Q: The target is a PE domain-containing protein from Streptomyces, or possibly one domain of it.

Its sequence is: MTDPVISNLRPHVWNSEQSVAFEAAIEAINGVVAAYSALIAEAENSPFSQGLVTEYRTLRTECQQVRKALRAEDTENVARVRAAYAAKLRELRESGA

The starting binder is an antibody Fv: VH: QVQLQQSGPRLVRPSQTLSLTCAISGDSINTPYLFWSWIRQSPSRGLEWLGRTNVFRNVRNDYAVSVKSRITVNPDTSRNQFTLQLNSVTPEDTALYYCAREFSTIDMQDFGYWGQGTLVTVSS VL: QSALTQPASVSGSPGQSITISCTGTSSDVGNIDIVSWYQQHPDKAPKVLLYDVTKRPSGVSSRFSGSKSGNTASLTISGLQAEDQADYHCSSINSNGLTVFGGGTKLTVL

Structure prediction before any mutation:
């Protein structure tokens, strides 16, 4: 069953298109979080990278906050988050993250 | 559905403060990837972004350099609204003022929802 | 001066395709990869047509498409219709992470 069956009281019920889009957005965020975690680990191995560690931890925390706040029913926001985080993940992988 | 409803006076005298309010319905002002912006439009300058606020955890404001010394954007989380204050106005501040919801996270930005606009005239 | 340059006007006939450019003009232009486009009819608020260079929000016709090459983003309108007569604005982020708009383009449908 991909269609919601509960009418106007559906805080956690959404159609299959919304579910797929939401999971793809979460996956993109998780990818960026993992990329920052790898950058943090690499930067911690260098005594000259303390500013980078702090910066990457801040950025990772912001990603985690977006992930926590995102709601599947906010379809346009989900689409935008998915696009933004997929693009950032590609950027981080291309820069050697 | 997200709606932004503007209110405030349409005539302001030179040297006074322009003050406008934007009430948000269908969305929460307290969302990490949403900023709440003021944009004005005049024939001579087109669309001009003025500033924004984000209130998630802490109030964070950004202002355009051209107005930074005179502008304040004040969020009010209890009323789900935000205000523009522009001090020391001159006739060059005469413009159509919009509030807008700014989606902004991780190097992505757009303005998906706009208020109805308020034409503010600065004249003696 | 605007960090984003658009032509002041463009025109086309019904059924044709037209393209409106948006070009970064200085080292202070931030990331042209972060471009959105807005349509504005007279006496109306702007309406988002495209975000992230190419993406259409729900309800925006596939006749509107976007692209980027070098430091120029482009909005293309295919199958031009009378109701497409409007002002078109591009927006991006400058090097300080703050929003900038292009000067706007008036489209006339002849």
């Amino acid at each position: 069953m991909t269609d919601p069956v509960i009418s106007n009281l559906r805080p956690h019920v959404w159609n299959s298109e919304q579910s797929v889009a939401f999971e793809a957005a979460i996956e993109a965020i998780n990818g960026v979080v993992a990329a920052y975690s790898a950058l943090i680990a690499e930067a911690e191995n260098s005594p000259f990278s303390q500013g980078l560690v702090t910066e990457y931890r801040t950025l990772r925390t912001e990603c985690q906050q977006v992930r926590k706040a995102l709601r599947a029913e906010d379809t346009e926001n989900v689409a935008r988050v998915r696009a933004a985080y997929a693009a950032k993940l590609r950027e981080l992988r291309e820069s050697g993250a | 559905q997200v709606q932004l409803q503007q209110s405030g006076p349409r005539l302001v005298r030179p040297s006074q403060t322009l003050s406008l309010t934007c009430a948000i319905s269908g969305d929460s002002i307290n969302t990490p990837y949403l900023f709440w912006s003021w944009i004005r439009q005049s024939p001579s300058r087109g669309l001009e972004w003025l500033g924004r606020t984000n209130v998630f955890r802490n109030v964070r404001n950004d202002y355009a350099v051209s107005v930074k010394s005179r502008i304040t954007v004040n969020p009010d989380t209890s009323r789900n609204q935000f205000t523009l204050q522009l001090n020391s106005v001159t006739p060059e501040d005469t413009a159509l003022y919009y509030c807008a919801r700014e989606f902004s996270t991780i190097d992505m930005q757009d303005f998906g929802y706009w208020g109805q606009g308020t034409l503010v005239t600065v004249s003696s | 001066q605007s960090a984003l340059t658009q032509p002041a006007s463009v025109s086309g006939s019904p059924g044709q395709s037209i393209t409106i450019s948006c070009t970064g003009t200085s080292s202070d232009v931030g990331n042209i990869d972060i471009v959105s486009w807005y349509q504005q009819h007279p006496d109306k608020a702007p309406k988002v047509l495209l975000y992230d260079v190419t993406k259409r929000p729900s309800g925006v016709s596939s006749r509107f498409s976007g692209s980027k090459s070098g430091n120029t983003a482009s909005l293309t309108i295919s199958g031009l219709q009378a109701e497409d007569q409007a002002d078109y604005h591009c927006s991006s982020i400058n090097s300080n992470g703050l929003t900038v708009f292009g000067g706007g383009t008036k489209l006339t449908v002849l």

Where on the target does it sit?

A: On a mostly helical surface, where Val66, Ala69, Ala84 and Tyr85 lie among polar and charged residues such as Asn77, Arg80 and Lys88. All structures and outcomes here are computed predictions, plausible but untested by experiment. Target residues have no prefix, while H: and L: mark the binder's heavy and light chains, each numbered sequentially.

Q: The first round is H:Pro32Leu. What happens?

A: This CDR-H1 proline rests against Ala69. With leucine, the modelled interface deteriorates sharply, and the binder has no reliable placement. Proline's compact ring may set the loop's shape in a way that a longer, more flexible residue cannot.

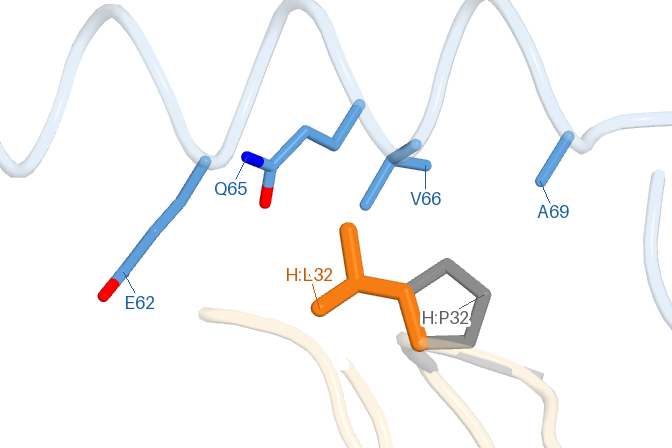
H:Pro32Leu is overlaid on the earlier pose near Gln65, Val66 and Ala69, with the old side chain gray, the new one orange and target residues blue. Dashes in these pictures mark polar contacts in a single prediction; the description keeps to bonds found in a majority of the models.

Q: What about L:Ile34Ala?

A: This CDR-L1 isoleucine has no consistent contact with the target, and the modelled interface is essentially unchanged. Alanine makes none either, so the position probably contributes little to recognition. The starting design remains the current lead.

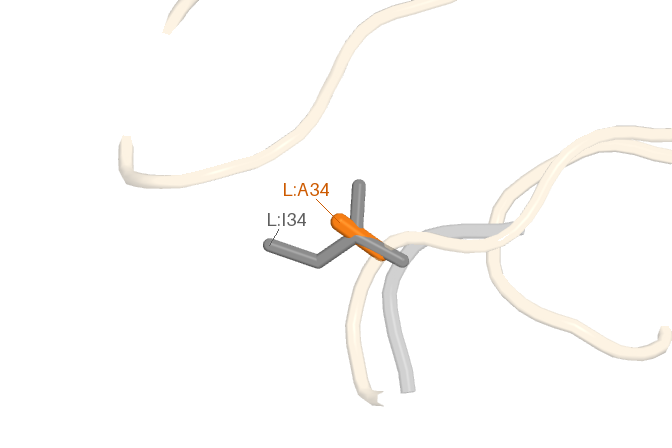
L:Ile34Ala is shown with no target residue near enough to draw.

Q: And H:Tyr33Phe + H:Met108Trp?

A: H:Tyr33 in CDR-H1 lies against Val66, Leu70 and Asn77, while H:Met108 in CDR-H3 meets Arg80, Ala83 and Ala84. The pair makes the modelled interface deteriorate greatly, leaving the pose uncertain. The lost hydroxyl or the bulky tryptophan could be responsible, and this round cannot separate them.

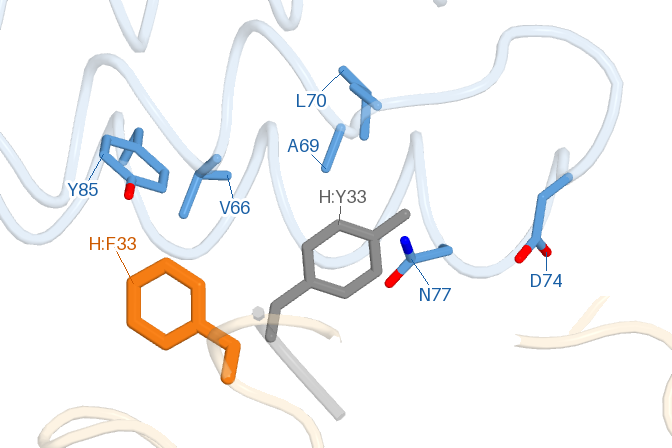
H:Tyr33Phe appears with target residues including Val66, Leu70 and Asn77.

Q: What does H:Tyr33Phe do alone?

A: It removes only the hydroxyl from the ring touching Val66, Leu70 and Asn77. The modelled interface again deteriorates severely, with no dependable pose, so this substitution is enough to do the damage. The hydroxyl may suit the polar surroundings of Asn77, although it shows no hydrogen bond to the target in the current lead.

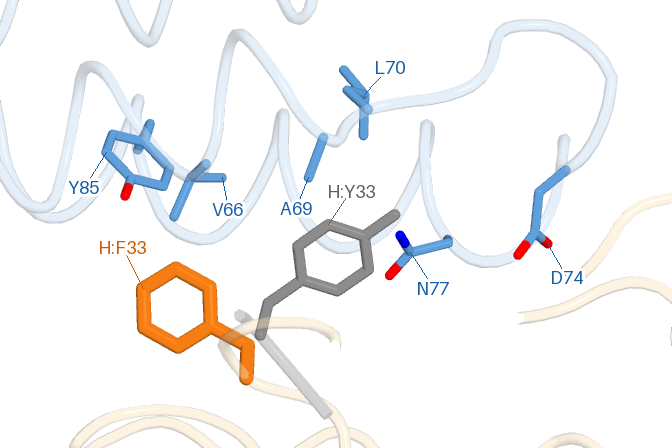
H:Tyr33Phe is drawn beside Val66, Leu70, Asp74 and Asn77.

Q: How does L:Asp52Pro fare?

A: The aspartate, in CDR-L2, only grazes Ala83. The modelled interface deteriorates, and the binder's position becomes unclear. So faint a contact hardly explains that, but proline restricts the backbone and might disturb neighbouring L:Tyr51, which leans on Arg80.

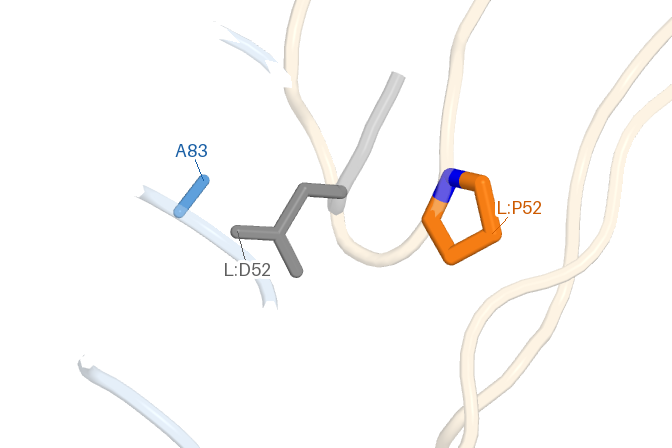
L:Asp52Pro is shown next to Ala83.

Q: What comes of H:Ile106Phe?

A: This CDR-H3 isoleucine sits against Tyr85 and Lys88. The modelled interface improves greatly, and the variant becomes the current lead. Phenylalanine keeps both partners and adds Ala84, probably because its broad ring covers more of the surface formed by alanine, tyrosine and the hydrocarbon part of lysine.

Packing also appears between H:Pro32 and Gln65, H:Tyr33 and Val81, and H:Thr105 and Tyr85. H:Asp107 loses its salt bridge to Lys88, a cost the wider packing seems to outweigh.

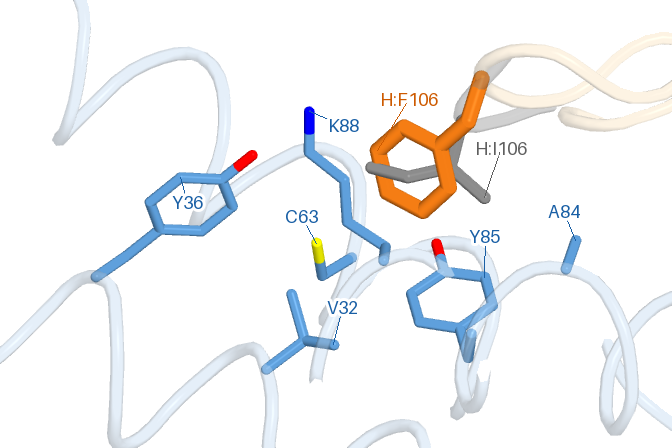
H:Ile106Phe appears among target residues including Tyr36, Ala84, Tyr85 and Lys88.

Q: Next is H:Arg57Ala. What does that change?

A: In the current lead, this CDR-H2 arginine lies along Glu62 and Gln65, forming a salt bridge with the first and a hydrogen bond with the second. The modelled interface stays about the same, and the substitution is not kept. Alanine has no lasting contact, and H:Pro32 loses touch with Gln65. The arginine's polar bonds may gain little over those it could make with water.

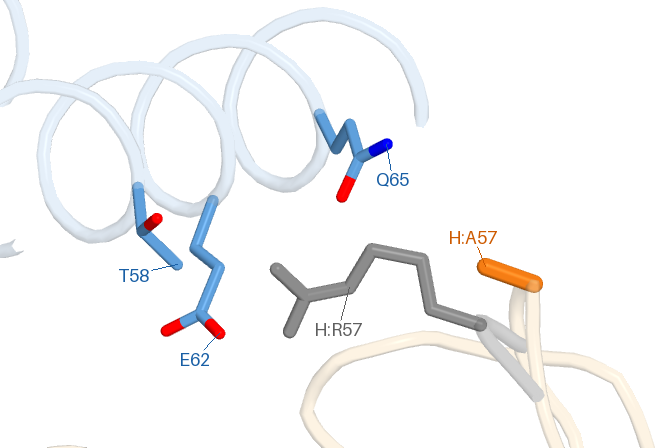
H:Arg57Ala is drawn with Thr58, Glu62 and Gln65.

Q: And H:Tyr33Leu?

A: The tyrosine now touches Val66, Ala69, Leu70, Asn77 and Val81. With leucine there, the modelled interface deteriorates steeply and no trustworthy pose emerges. Since phenylalanine also fares badly, hydrophobic character alone seems insufficient, and the site probably favors tyrosine's full length and polar tip.

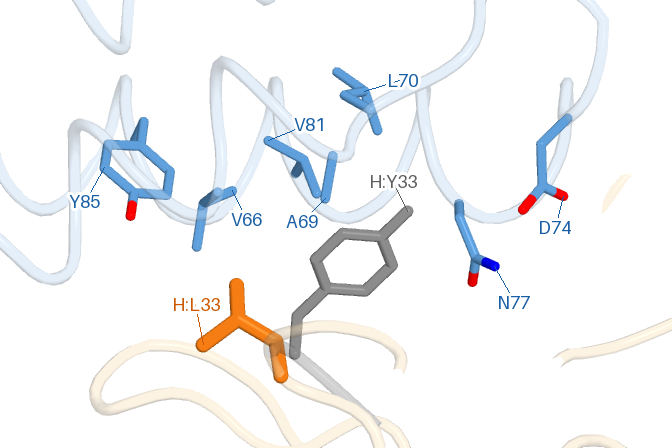
H:Tyr33Leu is overlaid on the earlier pose near Val66, Leu70, Asn77 and Val81.

Q: What is the effect of H:Phe103Leu?

A: This CDR-H3 ring presses against Arg80 and Val81. The modelled interface deteriorates sharply, and the binder cannot be placed with confidence. A flat aromatic face can lie along an arginine while also covering a valine, which the smaller, branched leucine may be unable to do.

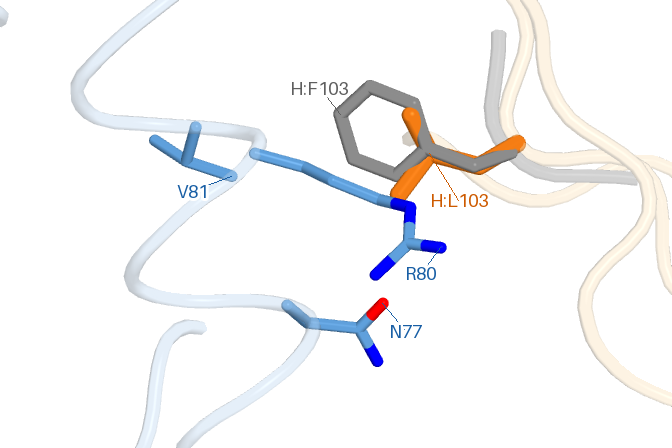
H:Phe103Leu is overlaid on the earlier pose beside Asn77, Arg80 and Val81.

Q: How about H:Tyr33Phe + H:Asp107Ile?

A: H:Tyr33 covers its patch around Val66, Leu70 and Asn77, and H:Asp107 in CDR-H3 sits near Glu91, another negative charge. The modelled interface deteriorates heavily, with no settled pose. Losing the hydroxyl is a likely cause, given its earlier effect alone. Whether removing the charge would help by itself remains unknown.

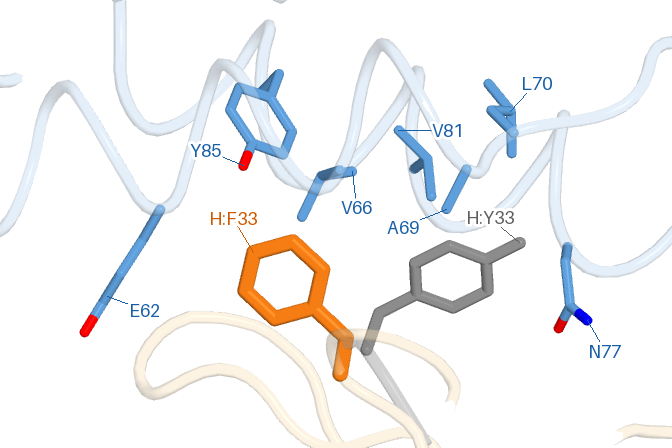
H:Tyr33Phe is overlaid on the earlier pose with Val66, Ala69, Leu70 and Asn77.

Q: What does H:Thr105Phe do?

A: The threonine, in CDR-H3, nestles against Ala84 and Tyr85. Here the modelled interface deteriorates by a wide margin. Phenylalanine keeps Tyr85 and reaches Val66 but gives up Ala84, and H:Pro32 loses Gln65. The ring may be too large for the threonine's niche, shifting the fit as it turns elsewhere.

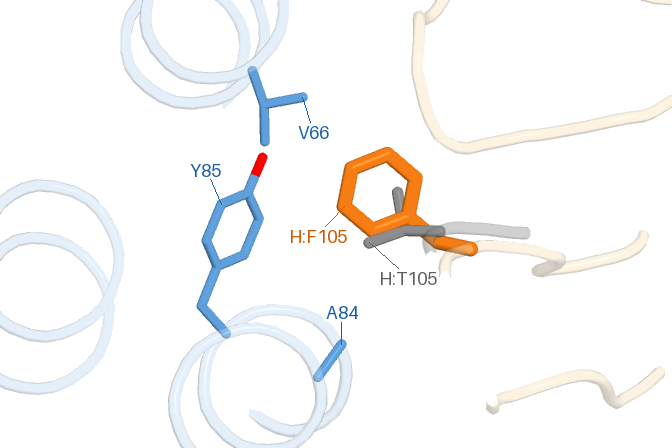
H:Thr105Phe is shown with Val66, Ala84 and Tyr85.

Q: And H:Met108Ile?

A: The methionine lies across Arg80, Ala83 and Ala84. The modelled interface improves, so H:Ile108 joins H:Phe106 in the current lead. Isoleucine touches the same residues, and H:Tyr33 loses Val81, so the contacts do not explain the gain. Perhaps a stiffer, branched side chain gives up less freedom when it settles against the helix.

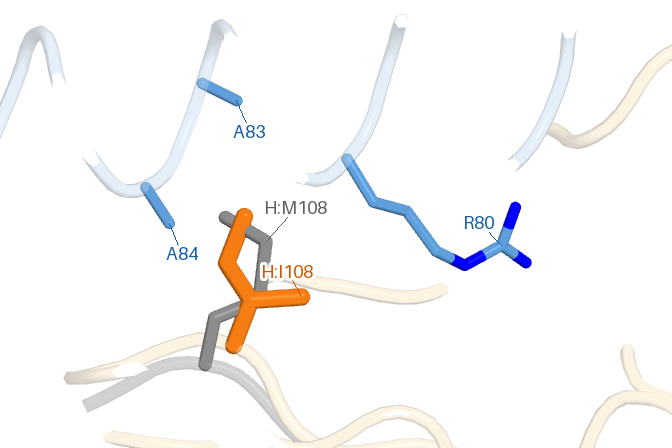
H:Met108Ile is drawn against Arg80, Ala83 and Ala84.

Q: What happens with H:Arg57Trp + H:Asp110Pro?

A: H:Arg57 now only brushes Gln65, while H:Asp110 in CDR-H3 rests against Arg80 and forms a salt bridge with it. The modelled interface deteriorates severely, leaving no credible placement. Proline removes the charge paired with Arg80 and may distort the loop, but the large tryptophan could also contribute.

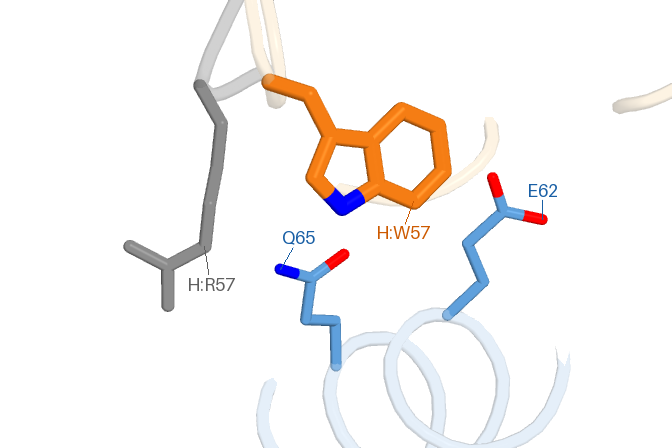
H:Arg57Trp is overlaid on the earlier pose near Glu62 and Gln65.

Q: What about H:Thr105Val + H:Gly112Ala?

A: H:Thr105 meets Ala84 and Tyr85, and H:Gly112, also in CDR-H3, has no regular target contact. With both replaced, the modelled interface improves, and the pair is carried into the current lead. Valine keeps the threonine's partners, alanine lightly touches Arg80, and H:Pro32 loses a contact with Val66. Valine offers a nonpolar surface of similar size, which may suit this niche, while alanine may steady the backbone. Neither can be credited separately.

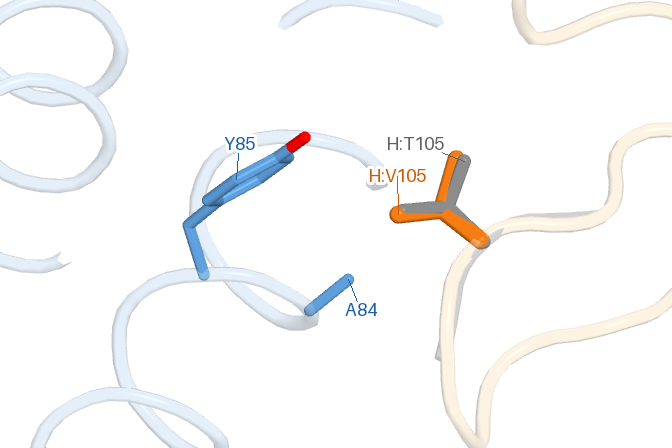
H:Thr105Val appears beside Ala84 and Tyr85.

Q: How does H:Phe103Glu turn out?

A: The phenylalanine still covers Arg80 and Val81. The modelled interface deteriorates greatly. Glutamate stays against Arg80 and hydrogen bonds to Asn77, but loses Val81. H:Tyr33 gains a hydrogen bond to Asn77 and loses Leu70, while H:Arg101 exchanges its hydrogen bond to Asn77 for a salt bridge with Asp74. The new polar bonds apparently cannot repay the lost packing and the cost of partly burying a charge.

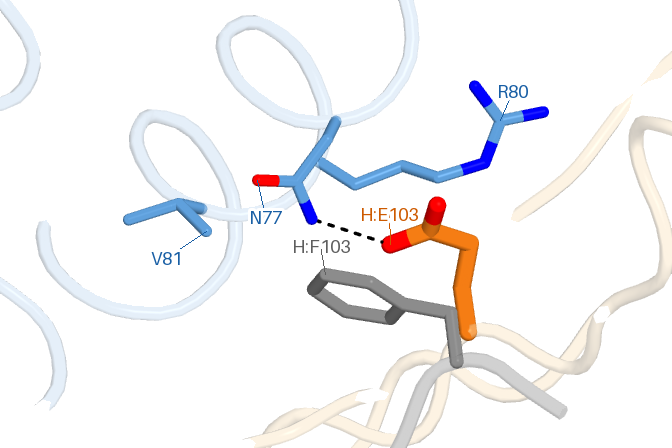
H:Phe103Glu is shown with Asn77, Arg80 and Val81.

Q: And H:Arg101Tyr?

A: This CDR-H3 arginine hydrogen bonds to Asn77. The modelled interface holds roughly level, so the current lead keeps arginine. Tyrosine also bonds to Asn77, and Gln65 gains contact with H:Arg57 while losing H:Pro32. That suggests the positive charge is dispensable when the hydrogen bond is preserved.

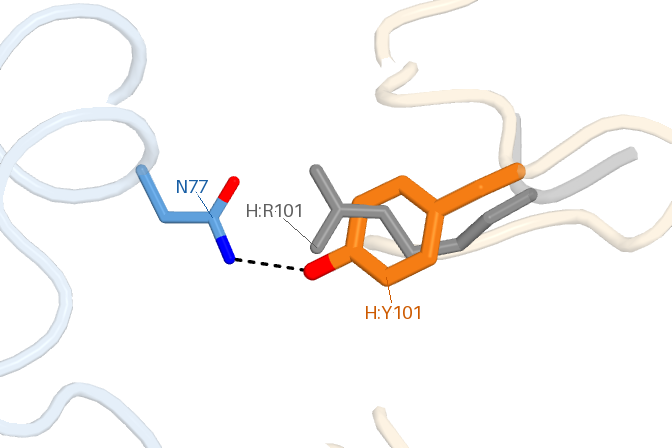
H:Arg101Tyr is drawn next to Asn77.

Q: What comes of H:Phe103Glu + H:Ala112Gln?

A: H:Phe103 lies on Arg80 and Val81, and H:Ala112 just reaches Arg80. The modelled interface deteriorates sharply. Glutamate again keeps Arg80 and trades Val81 for a hydrogen bond to Asn77. H:Tyr33 and H:Arg101 change partners as they do with H:Phe103Glu alone, and H:Arg101 also approaches the like charge of Arg71. Glutamine touches Glu76 and hydrogen bonds to Arg80, but this seems unable to offset the missing ring.

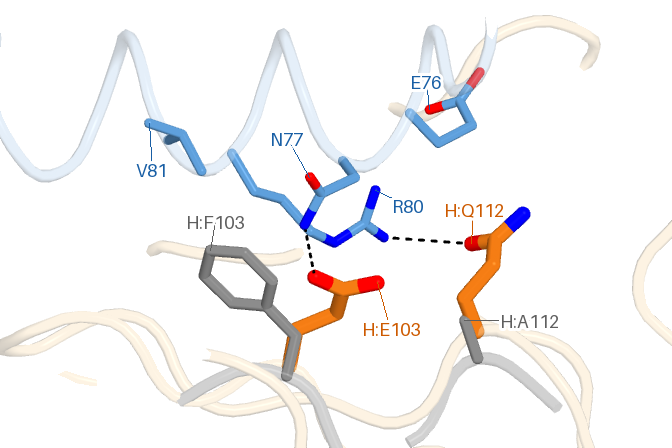
H:Phe103Glu + H:Ala112Gln is shown with Glu76, Asn77, Arg80 and Val81.

Q: Which design is best overall?

A: The one carrying H:Thr105Val + H:Ile106Phe + H:Met108Ile + H:Gly112Ala, all in CDR-H3. Its modelled interface improves greatly on the starting one and is predicted with confidence.

Its sequence is: VH: QVQLQQSGPRLVRPSQTLSLTCAISGDSINTPYLFWSWIRQSPSRGLEWLGRTNVFRNVRNDYAVSVKSRITVNPDTSRNQFTLQLNSVTPEDTALYYCAREFSVFDIQDFAYWGQGTLVTVSS VL: QSALTQPASVSGSPGQSITISCTGTSSDVGNIDIVSWYQQHPDKAPKVLLYDVTKRPSGVSSRFSGSKSGNTASLTISGLQAEDQADYHCSSINSNGLTVFGGGTKLTVL

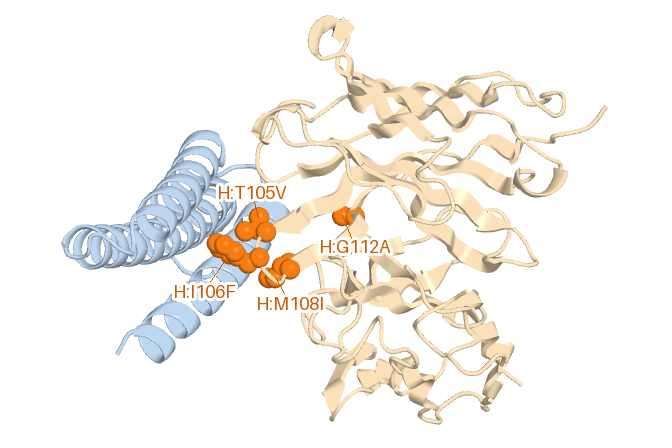
The whole final complex is shown with the target pale blue, the binder pale orange and the side chains that differ from the start as orange spheres.

Q: So what does this target want from a binder?

A: The predictions favor closely fitted nonpolar and aromatic side chains along its helices. In CDR-H1, that means proline at H:32 against Ala69 and tyrosine at H:33 over Val66, Leu70 and Asn77. In CDR-H3, they favor phenylalanine at H:103 on Arg80 and Val81, and another at H:106 across Ala84, Tyr85 and Lys88. Compact branched residues fit around Ala84: isoleucine at H:108 and valine at H:105, the latter supported only together with alanine at H:112.

Among the polar contacts, arginine and tyrosine serve about equally at H:101 as partners for Asn77. The salt bridge from H:Asp110 to Arg80 looks worth keeping, though no round isolates it, while H:57 and L:34 tolerate alanine.

The predictions argue against phenylalanine or leucine at H:33, leucine at H:32, a bulky ring at H:105 and proline at L:52. They also disfavor giving up the aromatic ring at H:103, even in exchange for new polar bonds.